Shaping a minibinder against ThiS

The surface this binder covered on ThiS, a sulfur carrier protein from Buchnera aphidicola, combined a strand face carrying A33 and F60, a loop-rich stretch from N38 to E44, and a tail running through I62 and I63. The sequences that define those positions come first.

Wait-free reference, target: MKITVNEKEQFIESSSSLLKLIKKFPIYSKNSAVSINNNIIPKETWEKHILKKGDKVIFFHIIAGG

Starting design: SESAENAAEAQENARALEAFWAVVIKPLKEKKANIKRIIKAFLDMFEDASKEELEFFLEELEELKEENPEFKDVIEEMIKELKKLIKR

The binder was a helical protein of 88 residues. Each mutant was built on the current lead and compared with it, and its substitutions were carried forward only if it became the new lead. All structures and changes in binding described here were calculated, and none was measured. Residues belong to the binder unless assigned to the target.

The first mutant, E9→F with K31→N, was predicted to bind more weakly. Phenylalanine in the first helix touched target I63 just as glutamate had, but the shorter loop residue at 31 gave up a hydrogen bond to the backbone of target N38. E47 and D48 also lost hydrogen bonds to target N31, so weakened polar anchoring was a plausible cause.

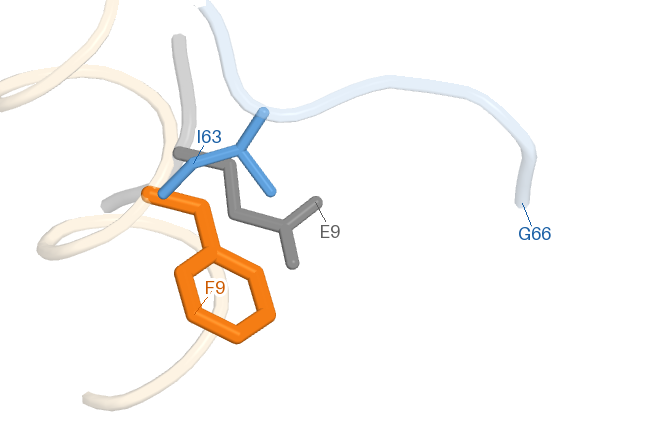
E9→F beside target I63 and G66, with the old side chain gray, the new one orange and target residues blue. Each close-up shows one of several predicted models, with close polar atoms joined by dashes; the description keeps to bonds found in a majority of the models.

With A16→G and F57→V, the modelled interface deteriorated sharply. A16 had only grazed target F60, H61 and I62, and glycine retained just a faint touch on H61. In the third helix, valine lost the contact F57 had made with target I62. Glycine also tends to loosen helices, which may have contributed.

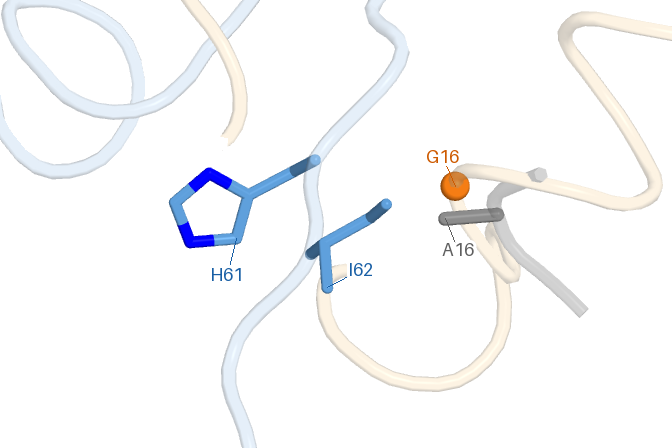
A16→G with target H61 and I62.

F20→R plus K31→M was strongly disfavored by the calculation, which could not place the binder reliably. F20 had rested against target F60, an oily partner poorly suited to a charged arginine, while methionine could not supply the lysine side chain's hydrogen bond.

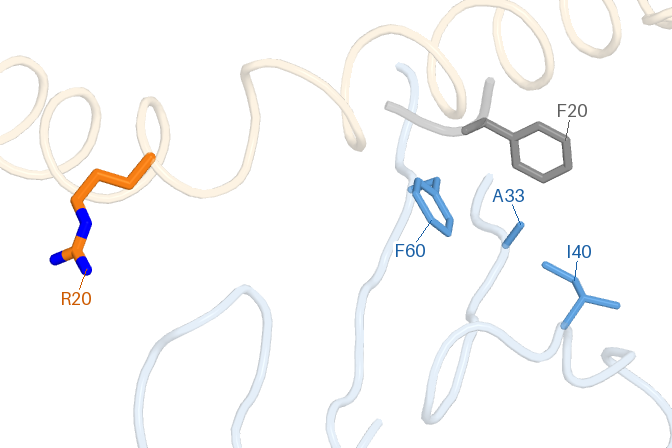
F20→R, laid onto the earlier design's pose, with target A33, I40 and F60.

Pairing P27→Q with A49→L was predicted to be advantageous, and this mutant became the current lead. Proline had made no lasting contact, whereas glutamine hydrogen-bonded to target N39 and the backbone of target N38. In the loop after the second helix, leucine settled against target I62 and A64, which alanine had scarcely reached. Nearby packing shifted too, bringing F20 and V23 onto target I40. Either substitution, or both, could have supplied the gain.

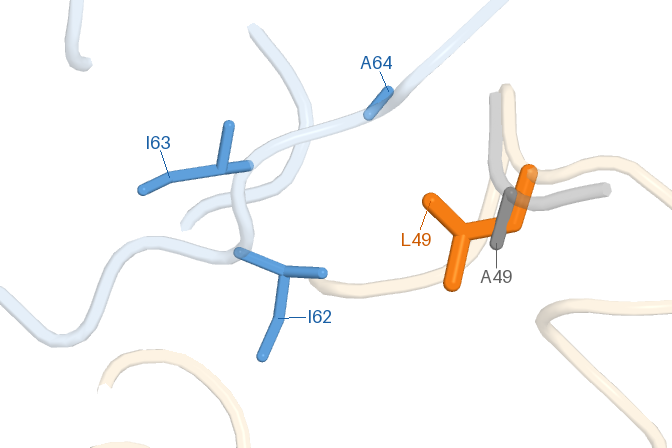
A49→L with target I62, I63 and A64.

Q11→R and D44→N were predicted to be tolerated, leaving the current lead in place. Position 11 stayed clear of the target. In the second helix, asparagine still leaned on target K43 but lacked the hydrogen bonds D44 had made to the backbones of target S32 and K43, suggesting these were dispensable.

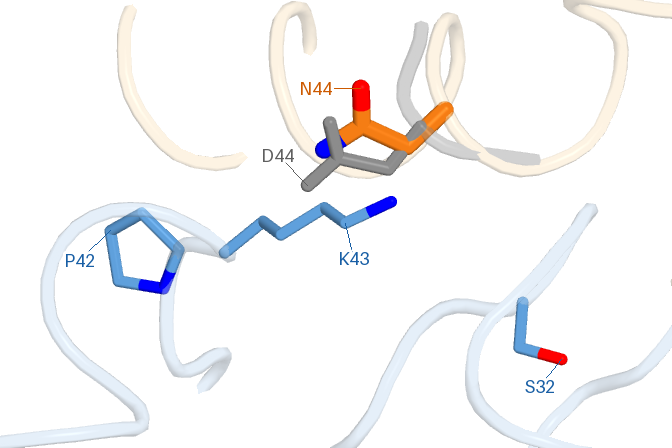
D44→N near target S32, P42 and K43.

The combination of E12→G, V23→A and Q27→K was inferior by the score. Glycine abandoned target I63, and alanine only brushed target I40 and F60, where valine had fitted snugly. Lysine kept a hydrogen bond to target N39 but not to the backbone of target N38. Several small losses may have added up.

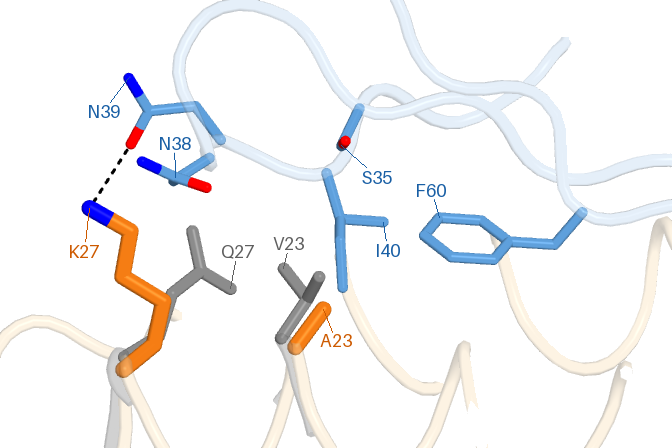
V23→A and Q27→K with target S35, N38, N39, I40 and F60.

For E9→I together with V23→A, the calculation showed no clear change. Isoleucine maintained the contact with target I63. This time alanine did sit against target I40 and F60, and Q27 gained contacts with target N39 and I40, perhaps making up for the smaller side chain.

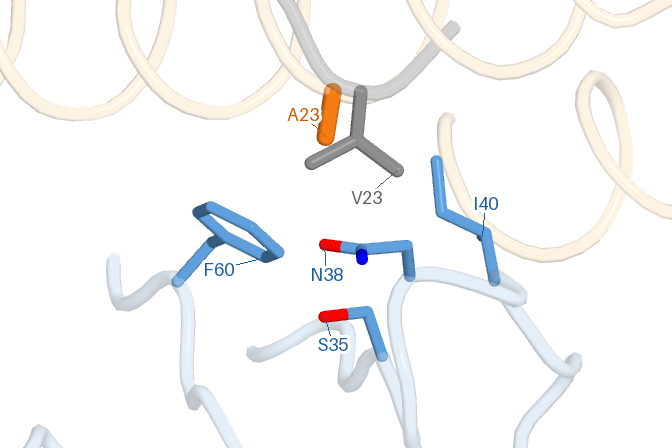
V23→A with target S35, N38, I40 and F60.

V23→T, E47→P and L82→A were predicted to be severely damaging, and no trustworthy pose emerged. Proline removed the charge behind E47's salt bridge with target K43 and would constrain its loop. L82, in the fourth helix and away from the target, may have supported the fold. Any part played by threonine could not be separated out.

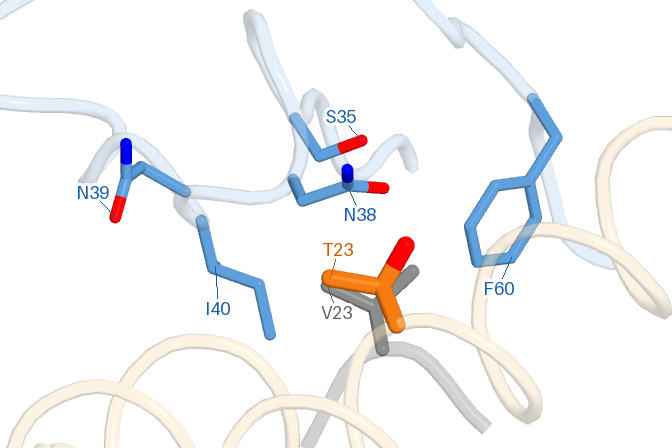
V23→T with target S35, N38, N39, I40 and F60.

A mutant carrying Q27→S, R37→L and M45→L was predicted to bind more weakly. Serine kept the hydrogen bond to the backbone of target N38 but lost the one to target N39. L37 still met target P42, and L45 touched target S32, A33, F60 and I62 as methionine had. So much was preserved that the contacts explained little of the decline.

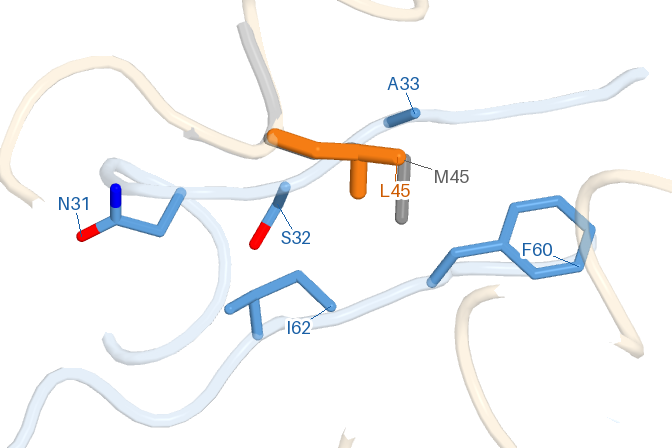
M45→L with target N31, S32, A33, F60 and I62.

The modelled interface deteriorated greatly under K26→Q, R37→M and M45→T. Glutamine largely withdrew from target N38, while M37 stayed on target P42. Threonine at 45 lay against target N31, S32 and A33 but no longer reached target F60 or I62, and neighboring D44 lost its hold on target K43. A short, polar side chain probably left this hydrophobic patch underfilled.

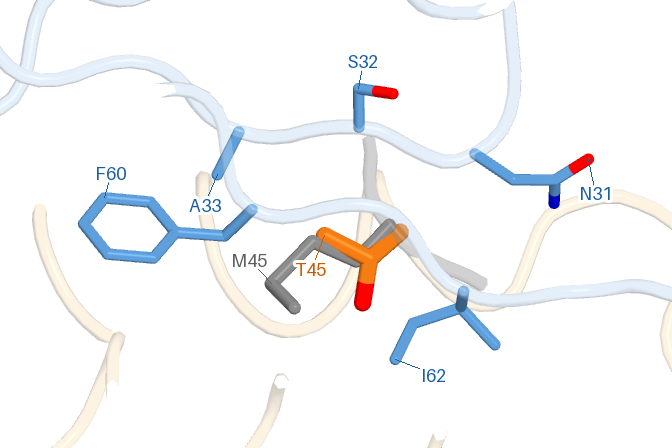
M45→T with target N31, S32, A33, F60 and I62.

A4→S, E9→V and W21→L together were favored by the calculation and gave a new current lead. Positions 4 and 21 made no stable contact before or after. Valine replaced a charged side chain against target I63, a reasonable hydrophobic match, and K40 gained packing on target P42. Since the earlier mutants with hydrophobic residues at 9 had brought no gain, the source of this one remained uncertain.

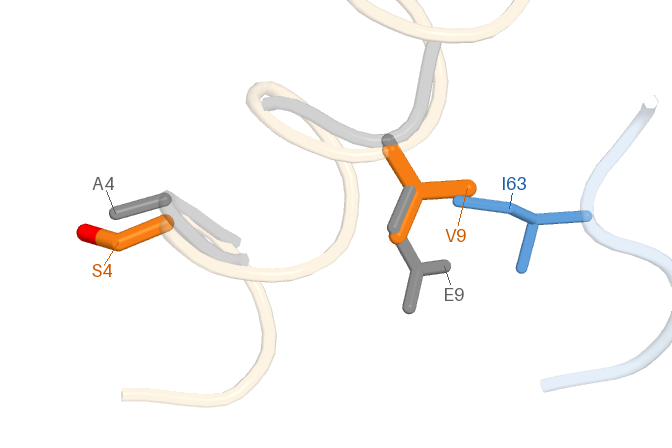
E9→V and A4→S, with target I63.

V23→T with R37→N scored about level with the current lead. Threonine, shaped much like valine, held on to target N38 and I40 but not F60. Asparagine stayed against target P42 without arginine's hydrogen bond to the backbone of target I40. Threonine at 23 was thus unlikely to explain the earlier collapse by itself.

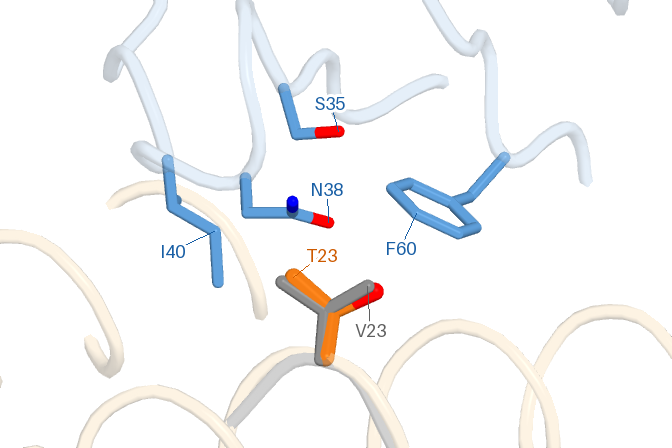
V23→T with target S35, N38, I40 and F60.

F20→L, K40→H and M45→K were heavily disfavored, with the calculation unable to settle on a pose. F20 and M45 had both covered target A33 and F60, and K40 had formed a salt bridge with target E44. Shrinking one hydrophobic residue, charging the other and replacing the lysine with a mostly neutral histidine could each have hurt.

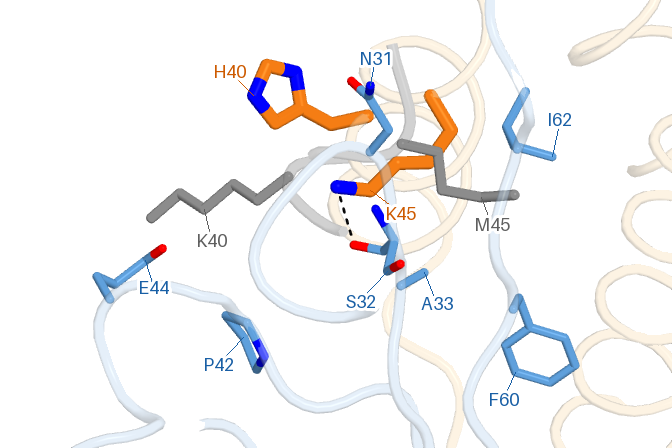
M45→K and K40→H with target N31, S32, A33, P42, E44, F60 and I62.

N13→M, A16→I and F20→I proved far inferior by the score, and the binder's position was again uncertain. Methionine lacked the amide suited to N13's hydrogen bond with the backbone of target I63. Isoleucine might have crowded the gap at 16, and at 20 it could not reproduce a flat aromatic face.

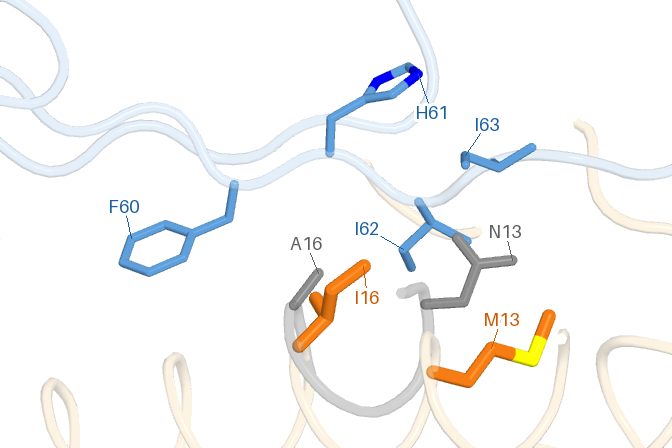
N13→M and A16→I with target F60, H61, I62 and I63.

Predicted binding was essentially unchanged by A16→T and R37→N. Threonine turned alanine's glancing contacts with target F60, H61 and I62 into real packing, while asparagine again kept target P42 and dropped the hydrogen bond to target I40. There was evidently room for a slightly larger residue at 16.

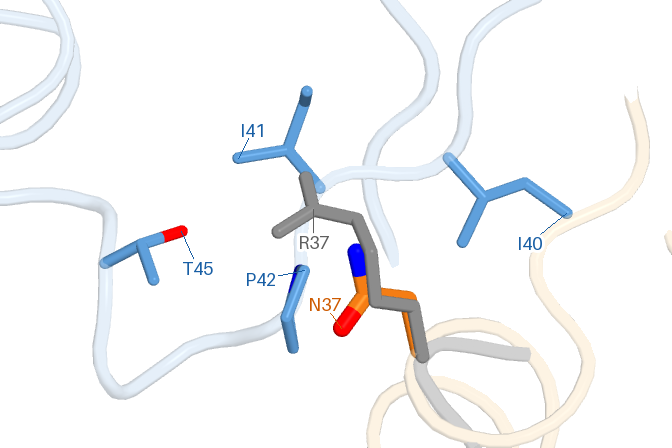
R37→N with target I40, I41, P42 and T45.

E18→R with I25→V was predicted to be neutral. Neither first-helix position engaged the target in either form, which probably explains why even a charge reversal made little difference.

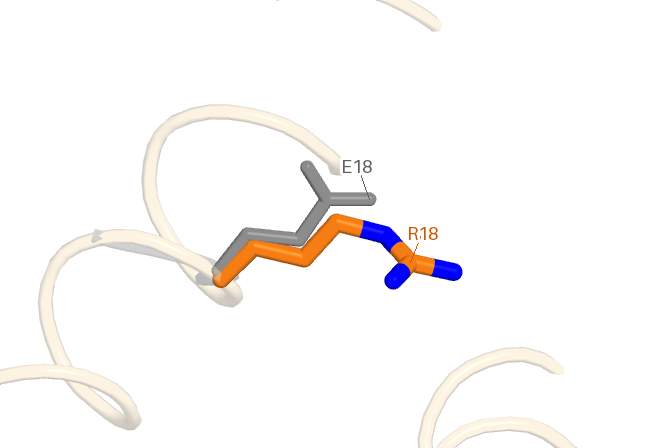
E18→R, with no target residue close enough to be drawn.

The mutant with F20→W, K40→R and E53→S was predicted to bind much more weakly. Tryptophan touched the same target residues as phenylalanine (A33, I40 and F60), and arginine preserved the salt bridge with target E44. However, serine lost E53's hydrogen bond to the backbone of target G65, M45 came off target F60, and V23 left target N38. The larger ring may have displaced its neighbors, though it was not tested alone.

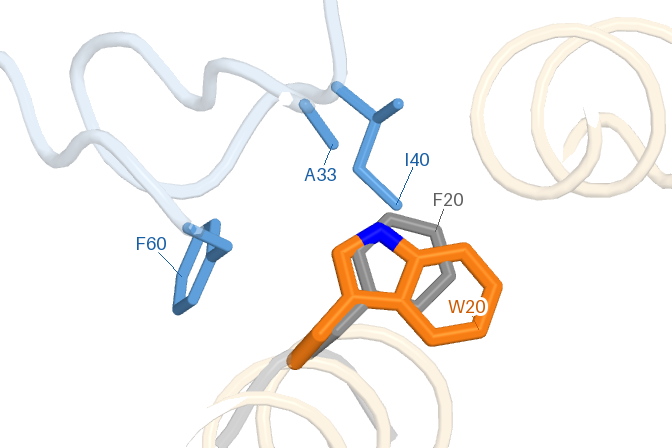
F20→W with target A33, I40 and F60.

E12→A and A16→T were predicted to be tolerated, without a clear gain. Alanine kept only a trace of glutamate's contact with target I63, while threonine again filled in against target F60, H61 and I62. The two effects may have cancelled, or both may have been small.

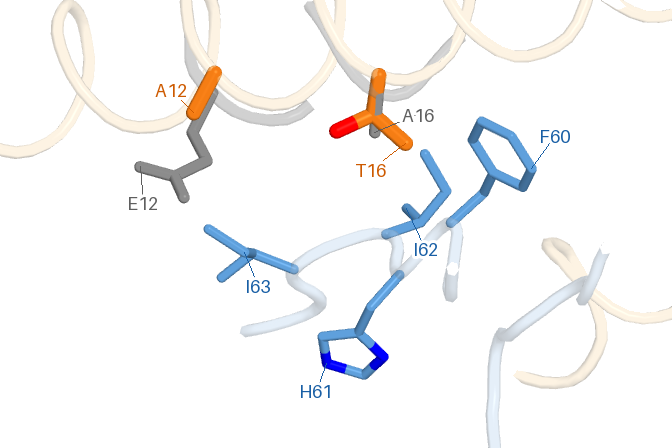
A16→T and E12→A with target F60, H61, I62 and I63.

R37→N combined with F57→Q left the score much where it was. Asparagine remained on target P42, glutamine let go of target I62, and Q27 and D48 picked up contacts with the target. The F57 contact therefore looked expendable here, which cast more suspicion on glycine at 16 in the earlier F57→V mutant.

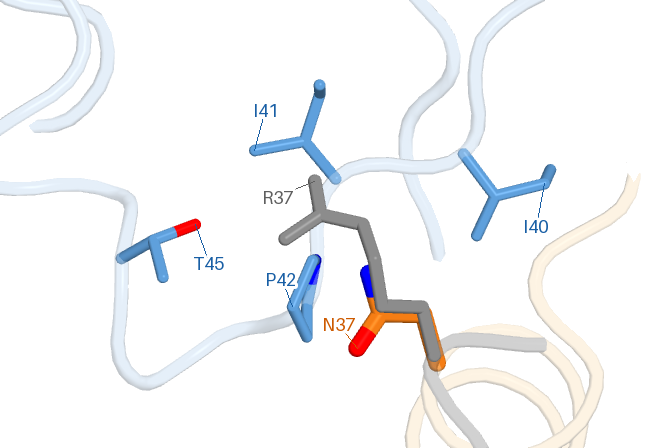
R37→N with target I40, I41, P42 and T45.

The best design overall carried A4→S, E9→V, W21→L, P27→Q and A49→L. It was predicted to bind more tightly than the starting design, and its interface was modelled with confidence.

Final design: SESSENAAVAQENARALEAFLAVVIKQLKEKKANIKRIIKAFLDMFEDLSKEELEFFLEELEELKEENPEFKDVIEEMIKELKKLIKR

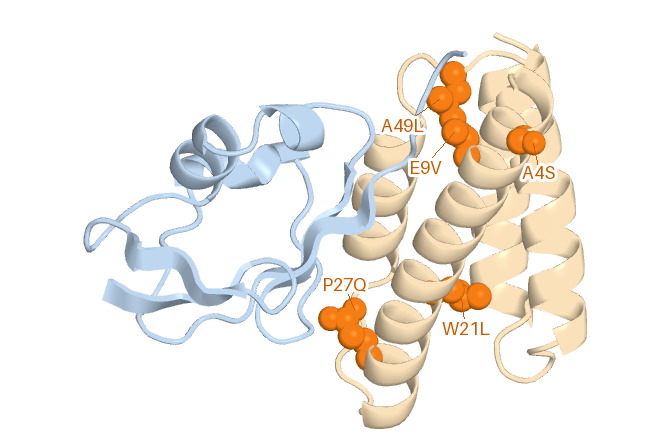
The whole final complex, with the target pale blue, the binder pale orange and side chains that differ from the start as orange spheres.

The predictions favored a hydrophobic center over target A33, I40, F60 and I62, supplied by phenylalanine at 20 and methionine at 45. Every mutant altering either fared worse, although always alongside other substitutions. Leucine at 49, against target I62 and A64, and glutamine at 27, reaching the target's N38 loop, were favored as a pair. Around them, the favored design kept polar side chains at N13 and E53 for the backbone of the target's tail, and complementary charges at K40 and E47 for target E44 and K43. Positions 23 and 37 accepted smaller residues, and 16 accepted threonine. On these calculations, the changes to avoid are charged, shorter or bulkier replacements at the center and, more tentatively, glycine in the first helix or proline at 47.